Editing a minibinder against a YceI-like protein

The surface this binder covers has three parts: a stretch of strand and loop bearing methionine and isoleucine, a charged helix with an isoleucine just before it, and a loop containing glycine, phenylalanine and two methionines. It belongs to a lipid/polyisoprenoid-binding YceI-like domain-containing protein from Bacteroidota.

Target sequence: MLTFAAIAWHTFAVFAQPQWKSDQKQSKLGFSVTSMGINEVHGLFKNFEATILSSKEDFSDAVFSLTVDAASIDTDIKRRDNDLRSDNFFDVENLPQITFRSTSITKTGPNTYKLTGDLSMHGVTKVVSMDLLYKGTTQDPTTKALTSGFQVTGTLKRSDFNIGRGFMASMVGDEVNINADGAFISQYTNP

Starting binder: SVAEIAKKYDVKLFILYFEFKQIMKKAKSPKERREYLRIYLRIARELFDAFLKDLEKELRRER

The predicted pose of the binder on its target:
């Protein structure tokens, strides 16, 4: 049996589950939607924070959490962004946050997973599934910080969240493509 | 009210026209410009029909 000191050391390691936090400078939370049936409008959310809790090097047990400032939507056109923030679409004054929390992660191949969870957006919560790619982990040689990369892709229907309800699908497509790239920095450091 | 309905559809029409202008900037030929105009006109008609339906509902509510 291990000594008291060895038990205390292992206890800290067991209870200090590794946490990863998104780095906004290296991450993008992007989407696209069709306008008038022929134009693809691309946008992103500029302000968000995501975390991962995982004890495994392959992230097969990972729990993802995401909080997005809906007002940070940016499609590179100020007038469109104002419309998207208005009560015609996201209604950010009354519904300022988009959140996601994963409830399951299932391996689908080498470094690929199906990520399922609760997406709350525009006051509506729905279960969604996305494709997750683990891109690997690198270490900064100076700071020793670990950075893990991920890509999330999938589709949503804006009608499921009552977004742009007064706008016909012929004006604004119902299918929204998600393409997010996340760089996550390990928050656990062993001095 | 009729005024609220008209304001709501004015916003939708402005958004439609704005997006139409963005699409027209991408047109590379007179054929493409005509096609995009046809798409705009179809959608504008759908929007106007929806507007008329909402107005008819409002008139039925007035006594």
């Amino acid at each position: 049996m291990l000594t008291f000191a060895a038990i205390a050391w292992h206890t800290f390691a067991v209870f200090a589950q590794p946490q990863w936090k998104s780095d906004q400078k290296q991450s993008k939370l992007g989407f696209s939607v069709t306008s008038m049936g022929i134009n693809e409008v691309h946008g992103l959310f500029k302000n968000f924070e995501a975390t991962i809790l995982s004890s495994k090097e392959d992230f097969s047990d990972a729990v993802f959490s995401l909080t997005v400032d809906a007002a940070s939507i940016d499609t590179d056109i100020k007038r469109r962004d104002n419309d998207l923030r208005s009560d015609n679409f996201f209604d950010v004054e009354n519904l300022p946050q988009i959140t996601f929390r994963s409830t399951s992660i299932t391996k689908t191949g080498p470094n690929t997973y199906k990520l399922t969870g609760d997406l709350s957006m525009h006051g509506v919560t729905k279960v969604v599934s996305m494709d997750l790619l683990y891109k690997g982990t690198t270490q900064d040689p100076t700071t020793k910080a670990l950075t893990s990369g991920f890509q999330v892709t999938g589709t949503l229907k804006r009608s499921d969240f009552n977004i742009g309800r007064g706008f016909m699908a012929s004006m604004v497509g119902d299918e929204v493509n998600i393409n997010a790239d996340g760089a996550f920095i390990s928050q656990y450091t062993n001095p | 009210s009729v005024a609220e309905i008209a304001k709501k559809y004015d916003v939708k029409l402005f958004i439609l026209y704005f997006e139409f202008k963005q699409i027209m900037k991408k047109a590379k030929s007179p054929k493409e410009r005509r096609e995009y105009l046809r798409i705009y006109l179809r959608i504008a008609r759908e929007l106007f029909d929806a507007f008329l339906k909402d107005l008819e509902k409002e008139l039925r509510r007035e006594r």

The binder has 63 residues and meets the target with two helices. Each candidate is made from the best design so far, called the parent, and is compared with it. All structures and binding outcomes here are computed, not measured.

1. Q22R puts arginine in place of a glutamine on the binder's first helix that rests against target I77. Is this candidate predicted to be the better binder? Prediction: No, it is comparable. The arginine gives up I77 and hydrogen bonds to the backbone of target E40, apparently an even trade. The parent keeps Q22.

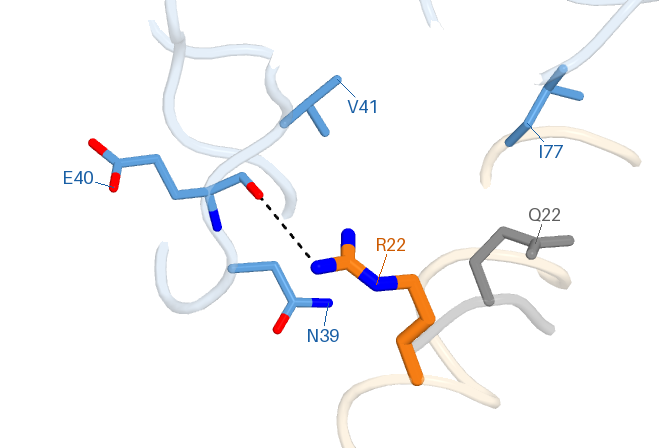
Q22R near target N39, E40, V41 and I77, with the old side chain in gray, the new one in orange and target residues in blue. Only one of the repeated predictions is pictured each time, with dashes for its possible hydrogen bonds; the description keeps to bonds found in a majority of the models.

2. F20V shrinks a first-helix phenylalanine that lies against target M36. Does it raise predicted binding? Prediction: It doesn't; it lowers it. No reliable bound structure emerges, so the new contacts are unknown. Valine may be too short to cover the methionine, and it is also a poor helix former. F20 stays.

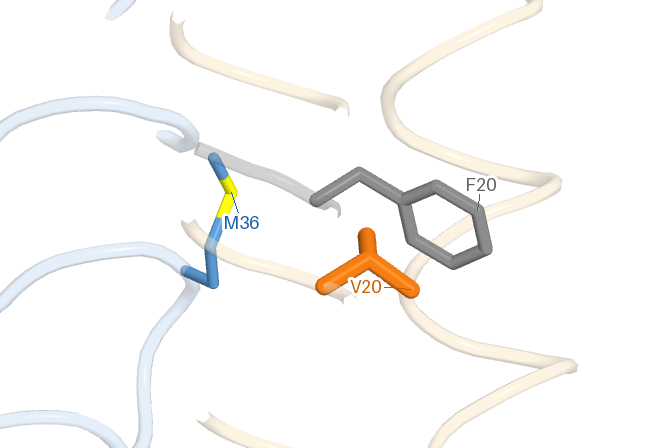
F20V beside target M36.

3. K8F places an aromatic ring early in the first helix, where lysine has no lasting contact with the target. Does it do anything to binding at all? Prediction: Yes, it strengthens it. F8 only grazes target R165 and G166, and binder K12 loses its hydrogen bond to the G166 backbone, so the contacts do not readily explain the gain. K8F is carried forward.

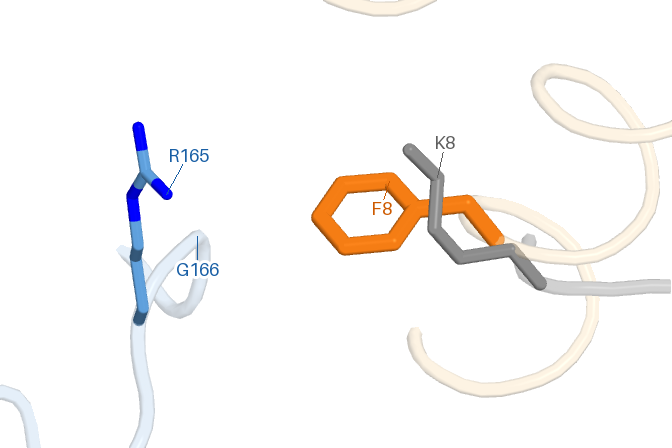
K8F beside target R165 and G166.

4. F8H+K12L changes both that ring at the edge of the target loop and the lysine one turn along, which leans on target G166 and F167. Does the pair reduce the binder's predicted affinity? Prediction: Yes, it reduces it. H8 hydrogen bonds to target D83 and N88 and sits against N88 and F89, while L12 keeps only target F167. The new polar contacts may not repay a looser hold on the loop, but neither edit can be blamed alone. Both are dropped.

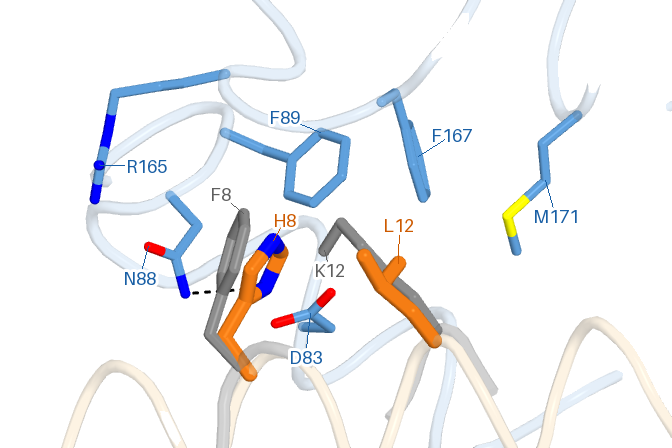
F8H+K12L with target D83, N88, F89 and F167, the old binder laid onto the new pose.

5. K12M swaps that same lysine, next to target G166 and F167, for an uncharged chain of similar length. Is this variant predicted to bind better? Prediction: No, about the same. Methionine keeps both contacts, and binder F8 settles against target G166. The positive charge appears dispensable here, though the parent retains K12.

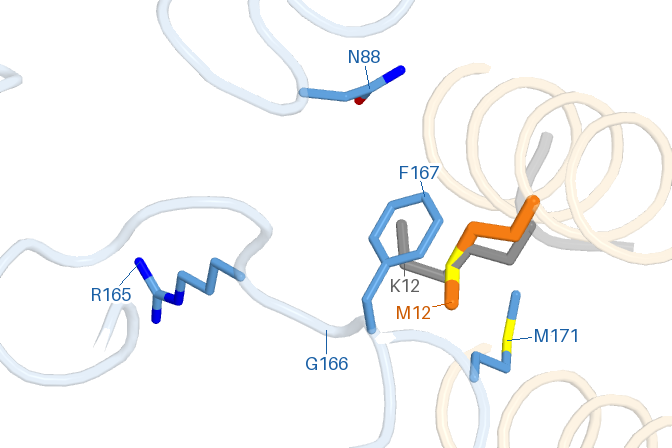
K12M among target N88, R165, G166, F167 and M171.

6. F18Y adds a hydroxyl to a first-helix ring that contacts target I77 and R79. Does it raise modelled binding? Prediction: It doesn't; binding is flat. Y18 keeps only I77. Binder D10 and K12 form salt bridges with target R79 and D83 respectively, and binder V11 also meets D83. Meanwhile, binder K12, I15 and E46 lose their respective contacts with target G166, F167 and M168. Gains on the target's helix seem to cancel losses on its loop, and F18 stays.

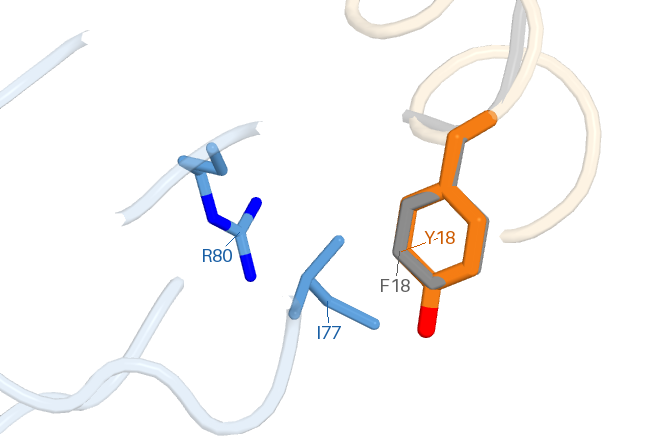
F18Y with target I77 and R80, the old binder superimposed on the new pose.

7. A6K+I23L alters two first-helix residues: an alanine with no stable target contact, and an isoleucine nestled against target M36, I38 and N39. Does the pair affect binding at all? Prediction: Yes, it strengthens it. K6 makes no lasting contact either, and L23 keeps the same partners. On the binder's second helix, I39 gains target M36 while Y36 loses target I38. Leucine may fit this patch or the helix better, or lysine may help indirectly, but their effects cannot be separated. Both join the parent.

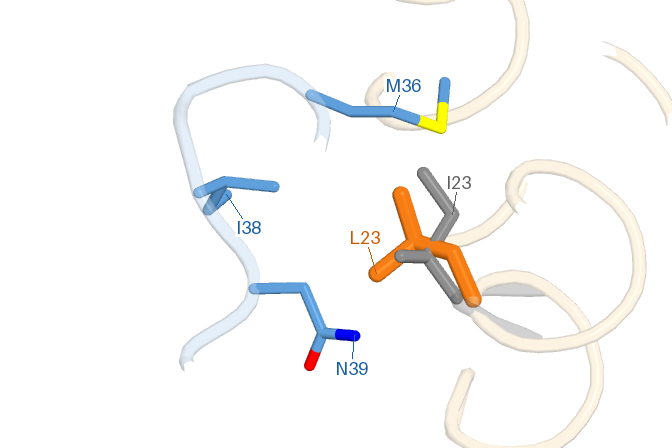
I23L against target M36, I38 and N39.

8. K12E reverses the charge of the binder lysine lying along target G166 and F167. Does it reduce predicted affinity? Prediction: Yes, by a large margin. The candidate has no dependable bound pose to inspect. Since neutral methionine is tolerated, the likely trouble is the added negative charge, perhaps because a carboxylate is costly to bury against a mostly nonpolar loop. The edit is discarded.

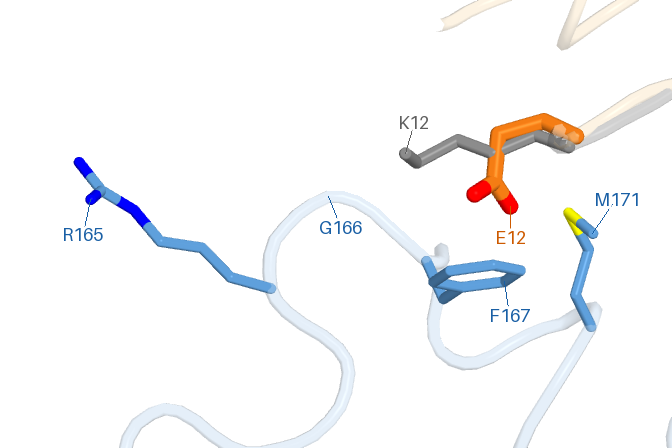
K12E laid onto the earlier design's pose, with target R165, G166, F167 and M171.

9. F20L replaces the binder's ring on target M36 with leucine, which is hydrophobic and favors helices. Is this candidate predicted to be the better binder? Prediction: No, it is worse. L20 still reaches M36, but binder Y40 loses touch with it, while binder Y36 regains target I38. With valine and leucine both falling short, the broad ring probably helps complete the enclosure around the methionine. F20 stays.

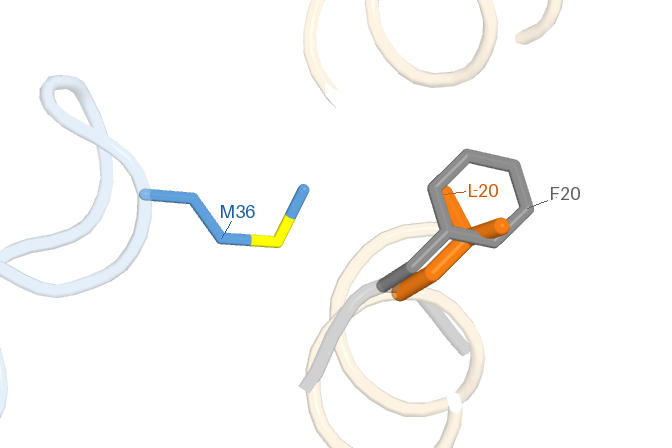
F20L beside target M36.

10. E35F turns a second-helix glutamate that just brushes target I38 into phenylalanine. Does it raise computed binding? Prediction: It doesn't; it lowers it. The ring also only skims I38, although binder Y36 regains contact there. A likely cost is trading a well-solvated charge for a hydrophobic group with little to bury against. The parent keeps E35.

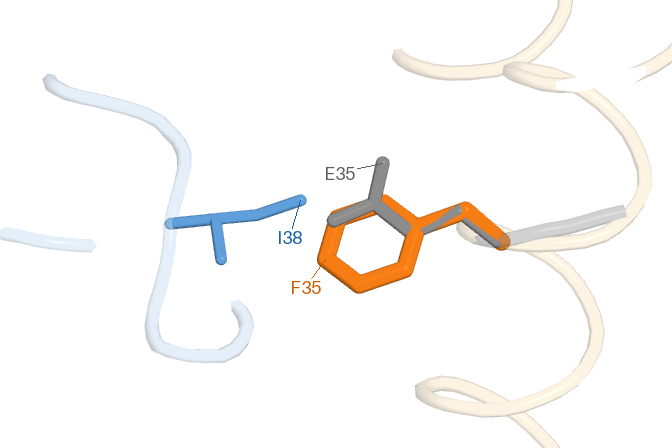
E35F near target I38.

11. K12A cuts the binder lysine beside target G166 and F167 down to a methyl group. Does it do anything to binding? Prediction: Yes, it strengthens it. A12 touches only F167, but binder F8 now lies against both G166 and F167, and binder L47 reaches target M171. A small side chain plausibly lets its neighbors close in on the loop, which would also explain why the longer methionine brings no benefit. K12A is carried forward.

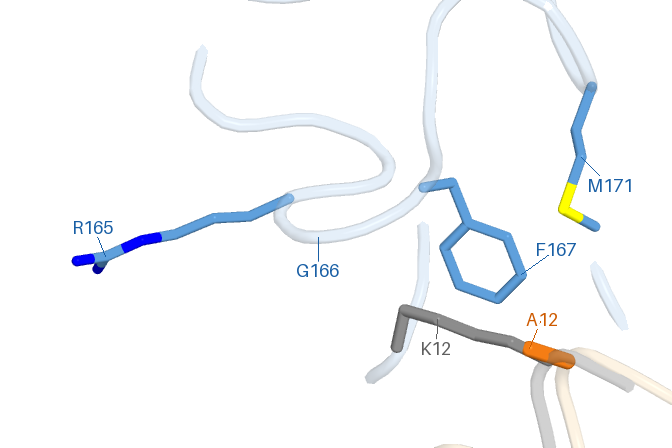
K12A with target R165, G166, F167 and M171.

12. F14D replaces a first-helix phenylalanine resting on target R79 with a short acidic side chain. Does it reduce expected affinity? Prediction: No, it raises it. D14 forms a salt bridge with R79. An opposite charge seems to suit the arginine better than a ring does from this position, and F14D joins the parent.

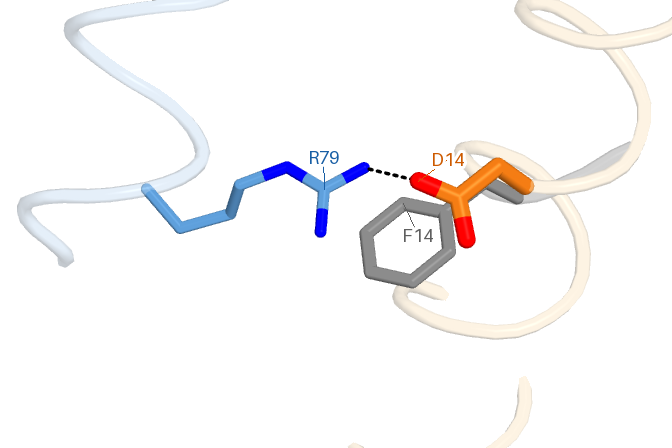
F14D beside target R79.

13. F18W enlarges the binder ring that sits against target I77 and R79. Is the tryptophan variant predicted to bind better? Prediction: No, worse. W18 keeps both partners and adds target R80, but binder Q22 loses I77. That loss is tolerated in Q22R, so it is unlikely to be the whole reason. The double ring may be too bulky for a space that accepts phenylalanine or tyrosine. F18 stays.

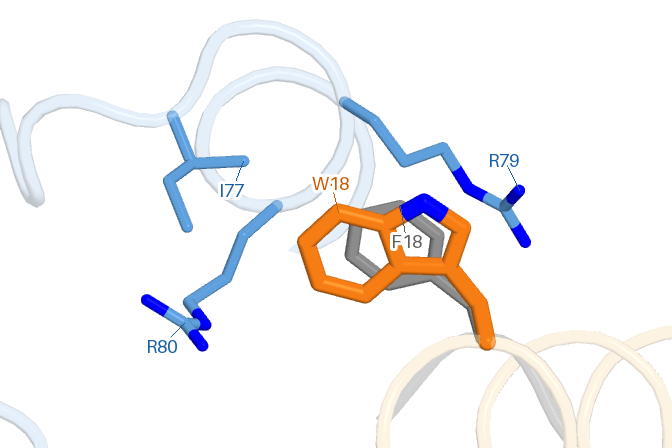
F18W with target I77, R79 and R80.

14. L23R puts a long, charged side chain where the binder's leucine meets target M36, I38 and N39. Does it raise predicted binding? Prediction: It doesn't; it lowers it. R23 retains only N39, and the hydrogen bonds from binder E19 to target S35 and from binder K26 to target N39 disappear. Arginine probably fits the nonpolar patch poorly and unsettles its neighbors. The parent keeps L23.

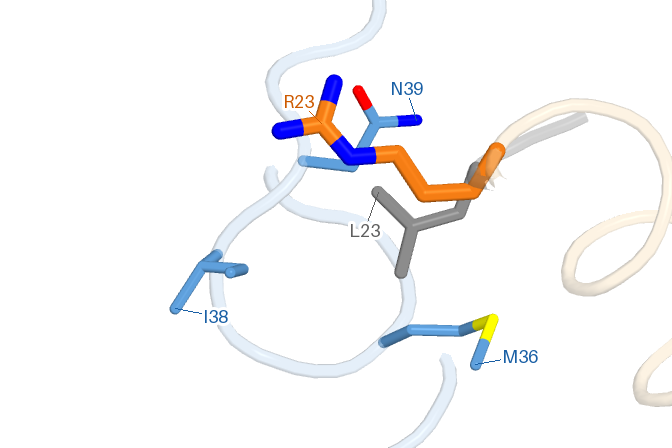
L23R with target M36, I38 and N39.

15. Q22E gives a negative charge to the binder side chain touching target I77, with little change in shape. Does it affect binding at all? Prediction: Not really, it's neutral. E22 keeps the I77 contact. As arginine is also tolerated, charge seems to matter little at this position. Q22 stays.

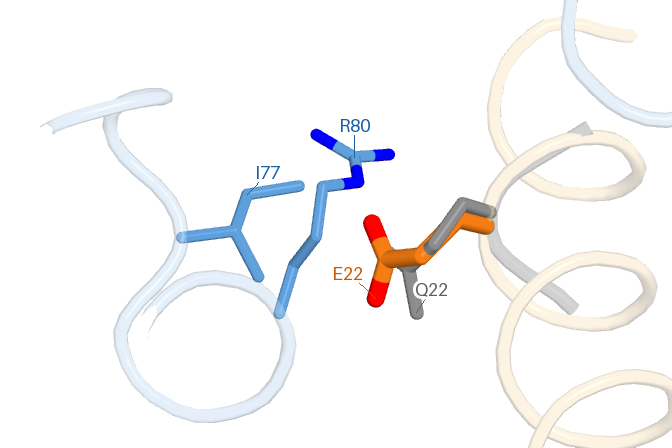
Q22E near target I77 and R80.

16. K53R exchanges one positive residue for another at a second-helix site with no persistent target contact. Does it reduce modelled affinity? Prediction: No, it leaves it as is. Arginine finds no steady partner either, as might be expected of a conservative edit away from the interface. The parent is unchanged.

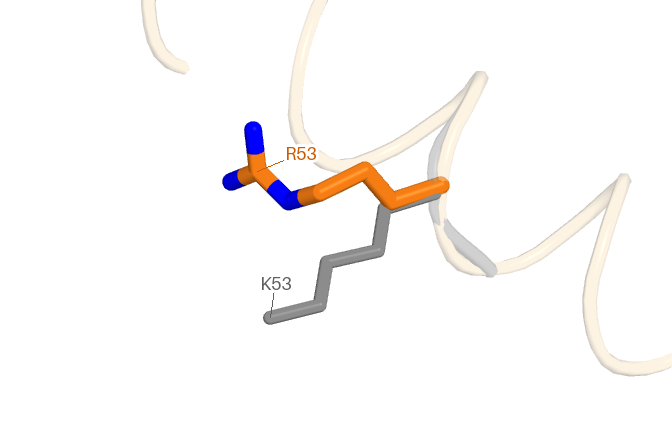
K53R, with no target residue close enough to be drawn.

17. F8Y adds a hydroxyl to the binder ring lying against target G166 and F167. Is this candidate predicted to be the better binder? Prediction: No, it is worse. Y8 loses both contacts and makes only a glancing one with target N88. The hydroxyl's need for water or a polar partner may draw the ring off the loop. F8 stays.

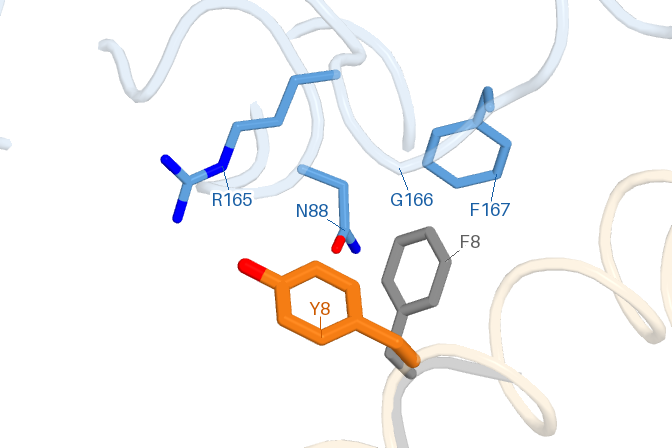
F8Y with target N88, R165, G166 and F167.

18. D14E lengthens by one carbon the binder acid that pairs with target R79. Does it raise predicted binding? Prediction: It doesn't; binding is flat. E14 only brushes R79, without the salt bridge. This suggests that the earlier gain from F14D owes more to a nearby negative charge, or to removing the ring, than to one exact bridge. D14 is retained.

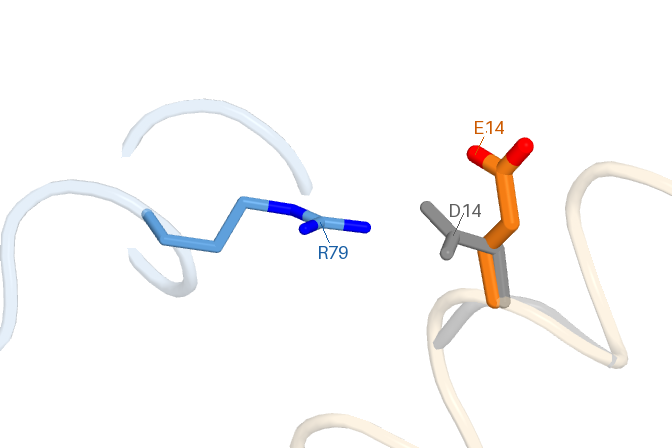
D14E beside target R79.

The best design overall is candidate 12, which carries A6K+K8F+K12A+F14D+I23L. It is predicted to bind far better than the starting design, and its interface is modelled with confidence.

Final binder: SVAEIKKFYDVALDILYFEFKQLMKKAKSPKERREYLRIYLRIARELFDAFLKDLEKELRRER

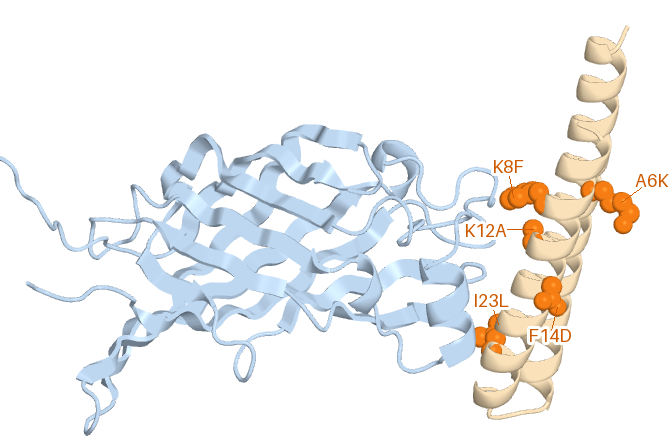
The whole final complex, with the target in pale blue, the binder in pale orange and the side chains that differ from the start as orange spheres.

So what does this target want from a binder? The predictions favor a hydrophobic cradle around target M36 and I38, built from binder L16, F20, L23, Y36, I39, Y40 and I43. Position 20 does better with phenylalanine than with valine or leucine, and position 23 prefers a nonpolar chain to arginine. Polar contacts border the cradle, though none is edited directly: binder E19 pairs with target S35 and R80, and binder K26 with target N39.

At the target loop from G166 to M171, the favored arrangement is phenylalanine at binder position 8 with a small alanine at 12, while binder I15, L16, I43, E46 and L47 cover more of the loop. Near target I77 and R79, the predictions favor an acid at binder position 14 and a single aromatic ring at 18. Binder positions 22 and 53 tolerate the edits tried.

Above all, the predictions argue against glutamate at binder position 12. They also discourage tyrosine at 8, tryptophan at 18, smaller aliphatic side chains at 20, arginine at 23 and phenylalanine at 35.